# Designing a minibinder against an HTH-type transcriptional regulator

A binder at this site had to cover helices on which phenylalanines and leucines lay among long charged and polar side chains. The chemical problem was to bury the hydrophobic groups while leaving their neighbours either water or a partner. The target was an HTH-type transcriptional regulator from Verrucomicrobiota, and the binder was a helical protein of 76 residues. All structures and outcomes here are computed predictions, untested by experiment.

Target sequence: MTGPGAAAAEGELTPARRAFVETWGEMGSRWGISRTMAQIHALLMTQESPLSTDEIMELLQISRGNANMNLRELVAWSLVRKVVRLGERKDFYEAEKDIWKIFCNIVRERKRREITPLLEAFKELRGKAADSAEPPAFQEQLAELERFVRQAHQAMDKLSRLDNAHFIPFLLRTLDRKED

Starting binder: DDDDDPEAVRRLFEKFLDATSLEDKIELMKAVKRAVLRDPDFKAATRDSPENRRLVEEILELTVQMLKLLLWFESQ

The two are predicted to dock like this:
Amino acid sequence: MTGPGAAAAEGELTPARRAFVETWGEMGSRWGISRTMAQIHALLMTQESPLSTDEIMELLQISRGNANMNLRELVAWSLVRKVVRLGERKDFYEAEKDIWKIFCNIVRERKRREITPLLEAFKELRGKAADSAEPPAFQEQLAELERFVRQAHQAMDKLSRLDNAHFIPFLLRTLDRKED
Amino acid sequence: DDDDDPEAVRRLFEKFLDATSLEDKIELMKAVKRAVLRDPDFKAATRDSPENRRLVEEILELTVQMLKLLLWFESQ
């Protein structure tokens, strides 16, 4: 049985990378995503080369089913992509490493999964209120709620389409709070 | 003068965060929008991308409109 001092020879995570994976997993679960999903994302962000499903399973000590389920979600969020290697039967995965693209992809998926259905729900509610001749004040409230959700939807769509050329330095400079 | 203030966006945004009324926040966000569009670093960052400039302008305008809607809800 090998001790921690032999980890580098066997290809295990360094202590810093392990701490990052664990911290990112905890923060992800606080944001309402699977802890394992966040850990796989963090693991792949630490890697210089794509990892196979088997390598992910070994490094995180998770089952194949758990790994596959979370990898499918990470691909759906565009946080991870499957790498095609000609002649290879194994699936390989790599993380998006551009922080601005990661942010935009998260915004896009939150919009698609949460805001778009909410907008459609308000459109349906307005139709029902009009069909049943609800009081004008109630119909106006539904219309303004839909407008708010529609404007949030539009803002998220536009935000997710900003490319990352040079915008991030401006954003960081303008949002840093001066202490003096 | 104020046109050359490199801190205008930061100063106005800090005032926006500290404001306690929606009326004040609306006027401050309008000022933030104007300050961002005039900012030399923003102009440089978007020089080769009119699309990015347009998207930012639209996001800021949508923010103003959403604040106005929140004020409308508060008055109900």
């Amino acid at each position: 049985m090998t001790g921690p001092g032999a980890a580098a020879a066997e290809g295990e995570l360094t202590p810093a990378r392990r701490a990052f994976v664990e911290t990112w997993g905890e923060m992800g679960s606080r944001w309402g995503i699977s802890r394992t999903m966040a850990q796989i994302h963090a693991l792949l962000m630490t890697q210089e080369s794509p990892l196979s499903t088997d390598e992910i399973m070994e490094l995180l000590q998770i089952s194949r089913g758990n790994a596959n389920m979370n990898l499918r979600e990470l691909v759906a969020w565009s946080l991870v992509r499957k790498v095609v290697r000609l002649g290879e039967r194994k699936d390989f995965y790599e993380a998006e490493k551009d922080i601005w693209k990661i942010f935009c992809n998260i915004v896009r998926e939150r919009k698609r999964r949460e805001i778009t259905p909410l907008l459609e729900a308000f459109k349906e509610l307005r139709g029902k209120a009009a069909d049943s001749a609800e009081p004008p004040a109630f119909q106006e409230q539904l219309a303004e709620l839909e407008r708010f959700v529609r404007q949030a939807h539009q803002a998220m769509d536009k935000l997710s389409r900003l490319d990352n050329a040079h915008f991030i330095p401006f954003l960081l400079r303008t949002l840093d709070r001066k202490e003096d | 003068d104020d046109d050359d203030d490199p801190e205008a966006v930061r100063r106005l945004f800090e005032k926006f965060l500290d404001a306690t009324s929606l009326e004040d926040k609306i006027e401050l966000m309008k000022a933030v929008k104007r300050a961002v569009l005039r900012d030399p670093d923003f102009k440089a960052a978007t020089r080769d991308s009119p699309e990015n400039r347009r998207l930012v302008e639209e996001i800021l305008e949508l923010t103003v409109q959403m604040l106005k809607l929140l004020l409308w809800f508060e008055s109900q």

Residues belong to the binder unless marked as the target's.

## Glu14→Met and Phe73→Val

Glu14→Met with Phe73→Val was evaluated for its effect on binding, and the prediction was unfavorable. Glu14 in helix 1 had rested against target Arg177, and Phe73 in helix 4 against target Glu144 and Leu145. The variant could not be placed reliably. Losing the ring may have cost packing, but neither change was tested alone. The starting design was retained.

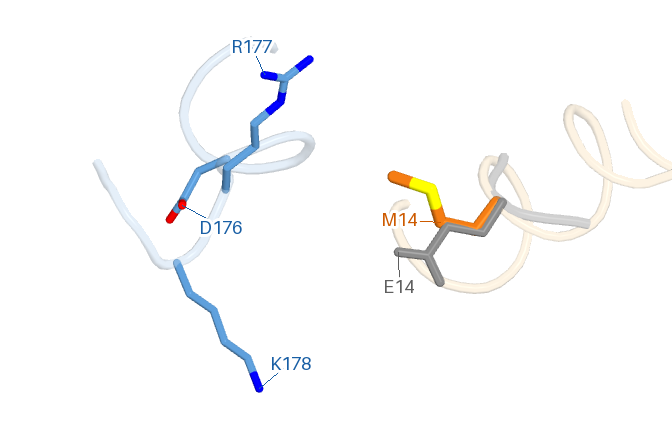
Glu14→Met near target Asp176, Arg177 and Lys178, with the old side chain gray, the new one orange and target residues blue. In every panel, a dashed line is a polar contact in that particular model; only those that persist from model to model count as bonds in the text.

## Val56→Phe

Against the starting design, Val56→Phe won on predicted affinity. In helix 4, valine had touched target Leu162 and Phe167, whereas phenylalanine met target Phe167 and Leu171. Phe42 and Thr46 also reached target Phe167, although Asp39 lost its packing against target Phe170 and Ala45 left target His166. The larger ring probably filled this hydrophobic patch better. The change was carried forward.

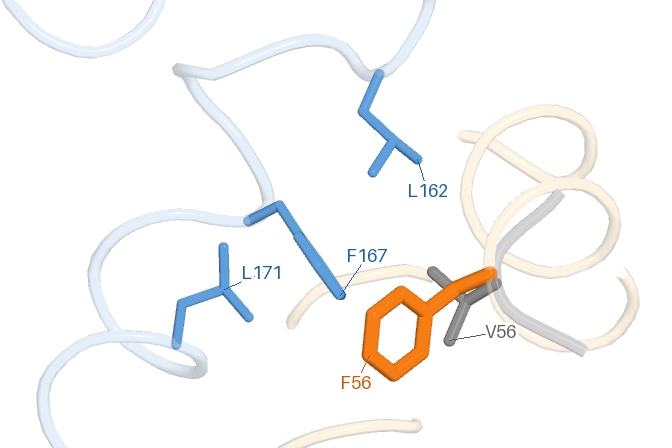
Val56→Phe beside target Leu162, Phe167 and Leu171.

## Leu62→Asn

For Leu62→Asn, predicted binding was about flat. This helix 4 leucine had lain against target Gln151, Gln154, Ala155 and Lys158. Asparagine kept the alanine contact and hydrogen-bonded to the others, while Gln65 gained contact with target Gln151. The new bonds may only have repaid the lost hydrophobic burial. The change was set aside.

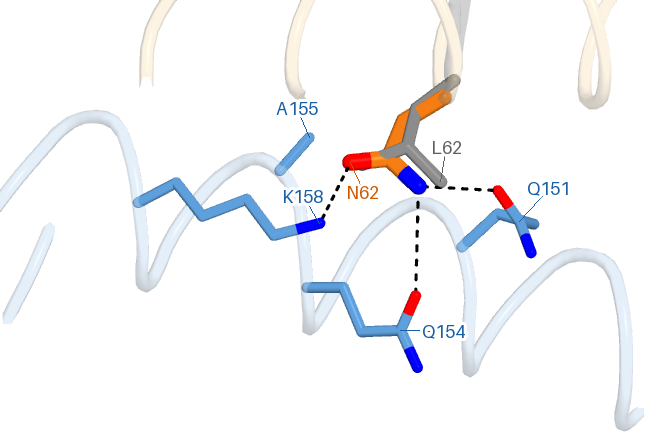
Leu62→Asn among target Gln151, Gln154, Ala155 and Lys158.

## Val9→Asn and Leu70→Val

Val9→Asn and Leu70→Val in the binder greatly weakened predicted binding. Val9 in helix 1 had touched target Thr174, and Leu70 in helix 4 had touched target Phe148. No dependable complex emerged. Added polarity at one hydrophobic contact or shorter reach at the other could have been responsible, and both changes were dropped.

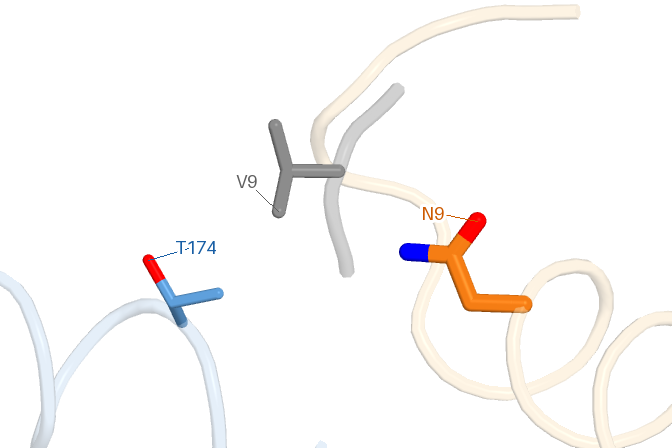
Val9→Asn near target Thr174, overlaid on the earlier design's pose.

## Asp39→Asn and Leu69→Val

With Asp39→Asn and Leu69→Val in place, the binder was predicted to bind far more tightly. Asp39, in a loop, had formed a salt bridge with target Arg173, while the neutral asparagine only grazed target Phe170. In helix 4, Val69 kept leucine's contacts with target Arg147 and Phe148 and added target Glu144. Asp41 also reached target Phe170, and Trp72 target Gln141. The shorter valine may have let the helix settle closer, though this design could not divide the credit. Both changes were kept.

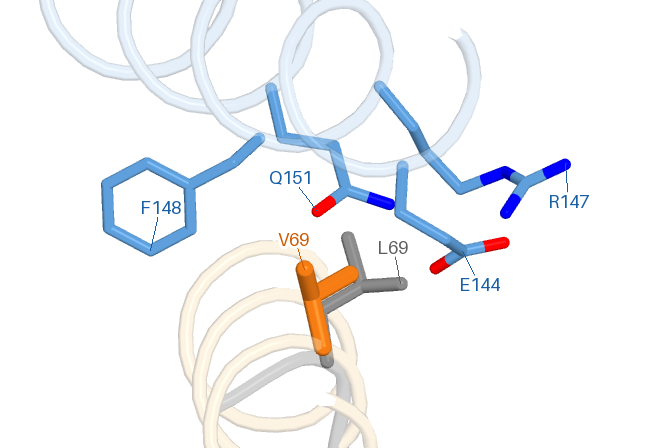
Leu69→Val beside target Glu144, Arg147, Phe148 and Gln151.

## Leu62→Phe

Leu62→Phe was assessed for binding, and the prediction was strongly unfavorable. Leucine had fitted among target Gln151, Gln154, Ala155 and Lys158, but the variant had no trustworthy placement. Since the smaller asparagine had been tolerated, the rigid ring was probably too bulky. It was not kept.

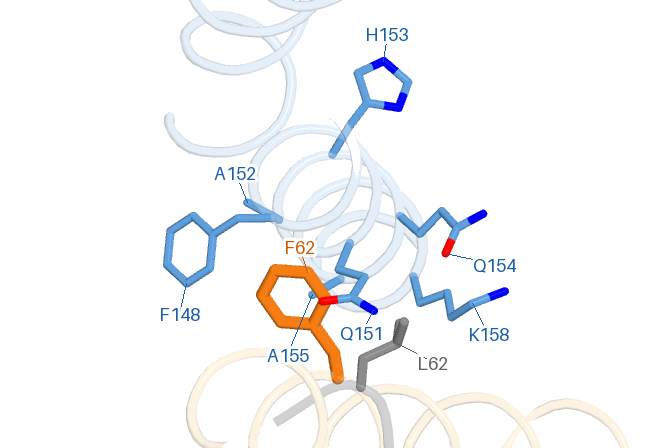
Leu62→Phe overlaid on the earlier pose, near target Gln151, Gln154, Ala155 and Lys158.

## Phe13→Trp and Leu62→Asn

Against the best design so far, Phe13→Trp with Leu62→Asn won on computed affinity. Trp13 in helix 1 leaned on target Leu175, as phenylalanine had. Asn62 again hydrogen-bonded to target Gln151, Gln154 and Lys158. Gln65 gained a hydrogen bond to target Arg147 and contact with target Gln151, while Asn52 lost its bond to the backbone of target Asp163.

Asn62 alone had been neutral, so the larger tryptophan ring may have helped. However, the rest of the binder had changed since then, and Trp13 was never tested alone. Both changes were carried forward.

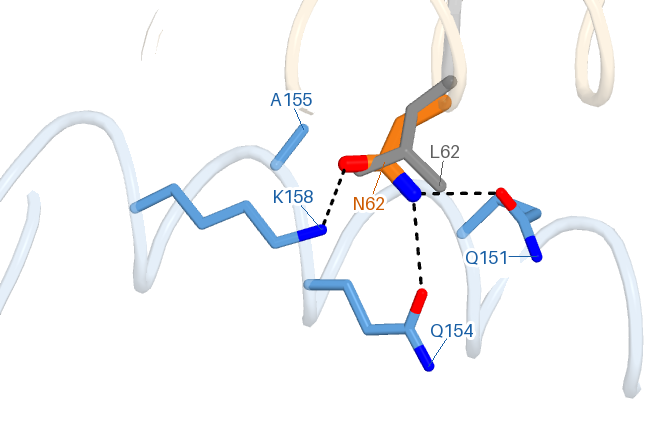
Leu62→Asn facing target Gln151, Gln154, Ala155 and Lys158.

## Glu7→Arg and Asp41→Asn

For Glu7→Arg with Asp41→Asn, expected binding was sharply down. Glu7 in helix 1 had formed a salt bridge with target Arg177, and Asp41 in helix 3 had touched target Phe170. The new arrangement was uncertain. Reversing the charge plausibly turned attraction into repulsion, although Asn41 may also have contributed. Neither change was retained.

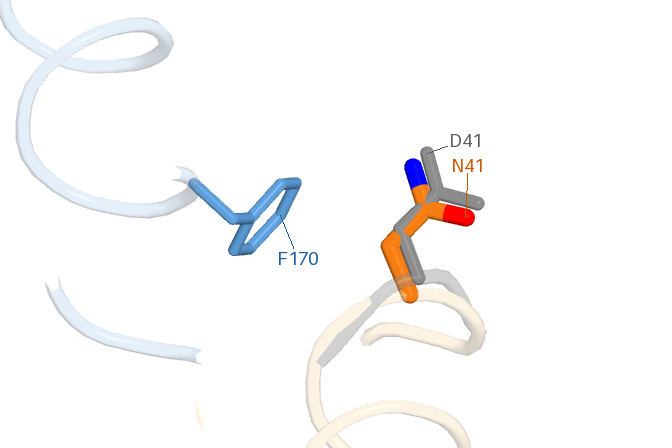
Asp41→Asn near target Phe170, superimposed on the earlier pose.

## Glu51→Asp and Glu58→Asp

Glu51→Asp and Glu58→Asp, both in helix 4, weakened modelled binding. The glutamates had formed salt bridges with target Arg161 and Lys158, respectively. Asp51 made no lasting contact, and Asp58 touched the lysine without bridging to it. Aspartate has the same charge but is one methylene shorter, so reach probably mattered. Asn52 regained its backbone bond to target Asp163, but the design was dropped.

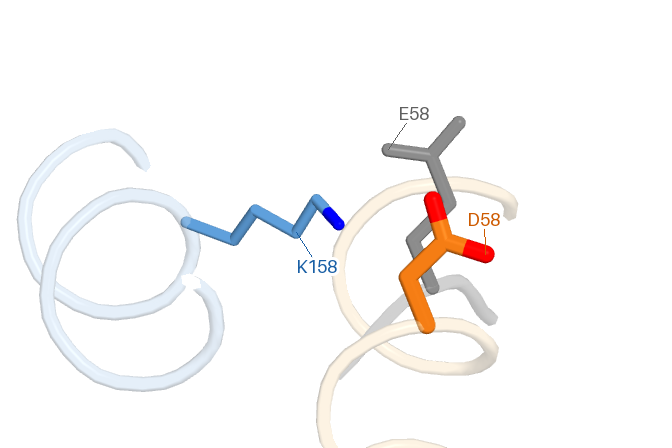
Glu58→Asp beside target Lys158.

## Arg10→Glu and Asn52→Asp

With Arg10→Glu and Asn52→Asp, the binder was predicted to bind far more loosely. Arg10 in helix 1 had lain against target Arg177 despite their like charges, and Asn52 in helix 4 against target Leu162 and Phe167. No reliable pose was found. Glutamate might have been expected to suit the arginine, so the cost may have come from putting charged Asp52 against hydrophobic groups. The changes were not separated, and both were discarded.

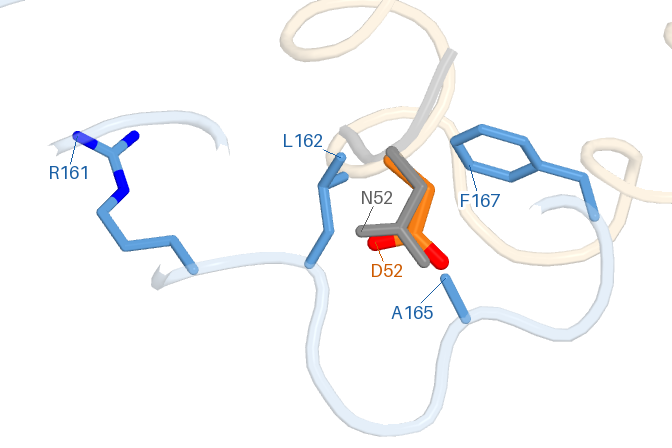
Asn52→Asp overlaid on the earlier pose, near target Arg161, Leu162, Ala165 and Phe167.

## Gln65→Asp and Val69→Asn

Gln65→Asp with Val69→Asn was evaluated, and the predicted effect on binding was very unfavorable. In helix 4, Gln65 had hydrogen-bonded to target Arg147 and touched target Gln151, while Val69 had covered target Glu144, Arg147 and Phe148. The variant's position remained unresolved. Aspartate may have lacked reach, or asparagine may have suited the aromatic ring poorly. Neither was kept.

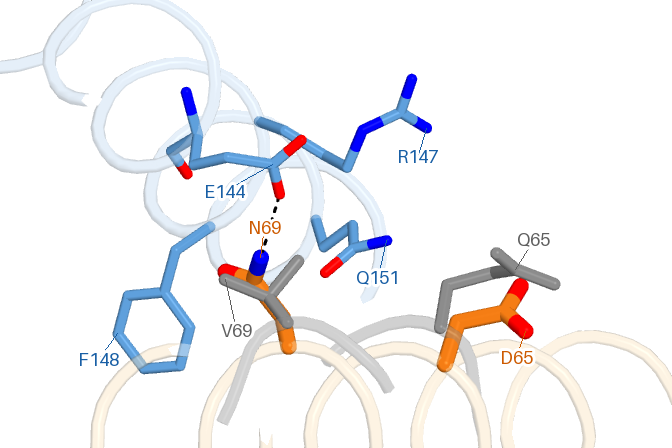
Val69→Asn and Gln65→Asp near target Glu144, Arg147, Phe148 and Gln151.

## Val69→Leu

Against the best design so far, Val69→Leu lost on predicted affinity. Both side chains touched target Glu144, Arg147 and Phe148, so the immediate partners did not explain the result. Elsewhere, Asn62 lost packing against target Gln154, Phe73 against target Gln141 and Arg10 against target Arg177, although Asp18 gained a salt bridge to that arginine. Leucine's bulk may have disturbed the helix's seating. This reversal suggested that valine had contributed to the earlier paired gain, and Val69 stayed.

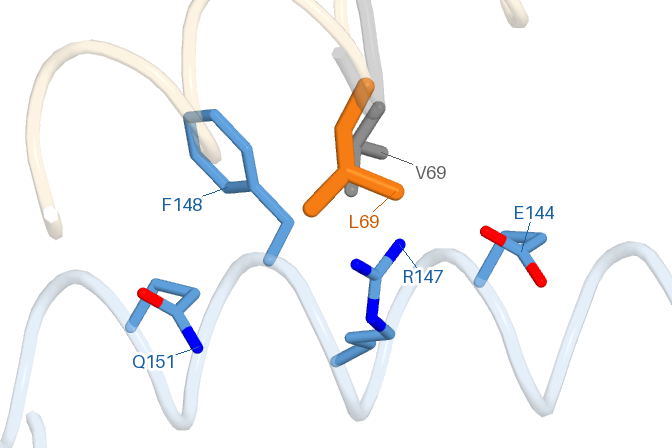
Val69→Leu beside target Glu144, Arg147, Phe148 and Gln151.

## Phe42→Leu and Glu58→Asp

For Phe42→Leu with Glu58→Asp, computed binding was steeply down. Leu42 in helix 3 retained contact with target Phe167 and Phe170, but Asp58 again lacked the salt bridge to target Lys158. The binder shifted, with Arg10 leaving target Arg177 and Ala45 leaving target Phe167. Lost aromatic packing may have compounded the missing bridge. The design was dropped.

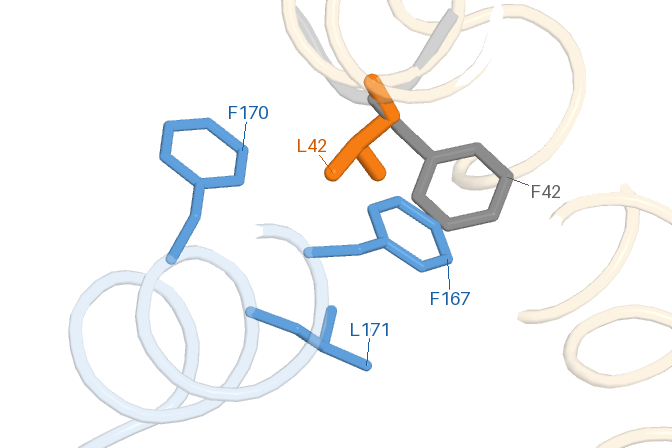
Phe42→Leu beside target Phe167, Phe170 and Leu171.

## Leu55→Tyr

Leu55→Tyr in the binder greatly weakened predicted binding. This helix 4 leucine had nestled among target Lys158, Arg161 and Leu162, probably using the hydrocarbon stems of the charged residues. The variant gave no convincing complex, perhaps because tyrosine was too large for the space. Leu55 stayed.

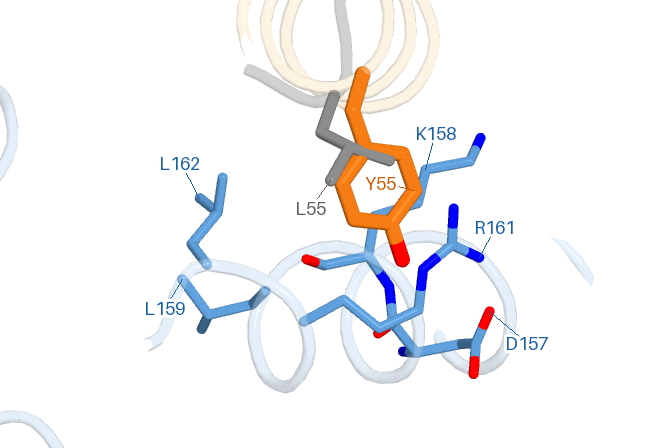
Leu55→Tyr superimposed on the earlier pose, near target Lys158, Arg161 and Leu162.

## Phe56→Val and Val69→Ala

Once Phe56→Val and Val69→Ala were introduced, the binder was expected to bind more loosely. Val56 kept target Phe167 but exchanged target Leu171 for Leu162, and Ala45, Thr46 and Asn52 all lost contact with target Phe167. Ala69 reached only target Phe148, giving up target Glu144 and Arg147. Both sites were probably underfilled, and neither change was kept.

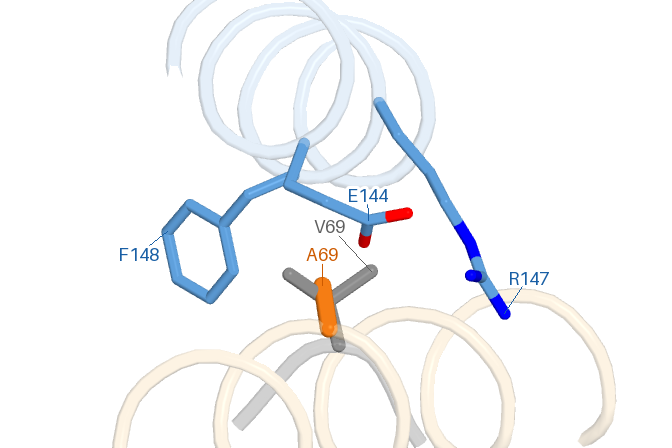
Val69→Ala beside target Glu144, Arg147 and Phe148.

## The final design and what the target wants

The best design overall carried Phe13→Trp, Asp39→Asn, Val56→Phe, Leu62→Asn and Leu69→Val. It was predicted to bind far better than the start, with a confidently modelled interface.

Final sequence: DDDDDPEAVRRLWEKFLDATSLEDKIELMKAVKRAVLRNPDFKAATRDSPENRRLFEEILENTVQMLKVLLWFESQ

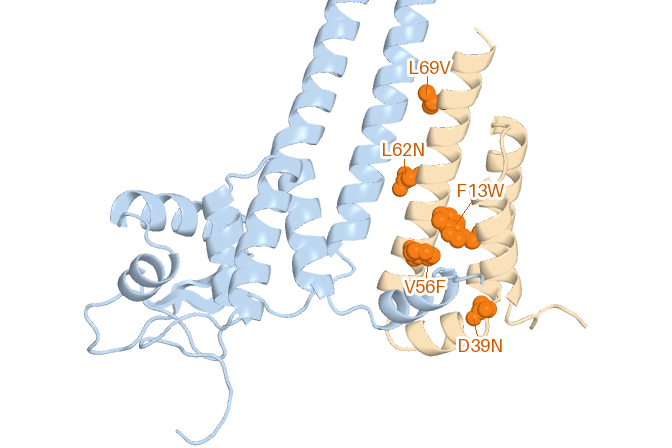
The final complex, with the target pale blue, the binder pale orange and side chains that differ from the start as orange spheres.

The predictions favored aromatic packing around target Phe167, Phe170 and Leu171, supplied by Phe56 and probably Phe42. Along helix 4, they favored closely matched sizes: leucine at 55, leucine or a hydrogen-bonding asparagine at 62, and valine at 69, which joined Met66 and Leu70 around target Phe148. Glutamates at 51 and 58 had the reach for target Arg161 and Lys158. In helix 1, the favored design set Trp13 against target Leu175 and acidic Glu7 against target Arg177.

The predictions disfavored aromatic rings at 55 and 62, and leucine at 69. Less certainly, because the changes came in pairs, they also argued against shortening the glutamates, trimming Leu70 or Phe73, making positions 9 or 69 polar, and placing a positive charge at 7 or a negative one at 52.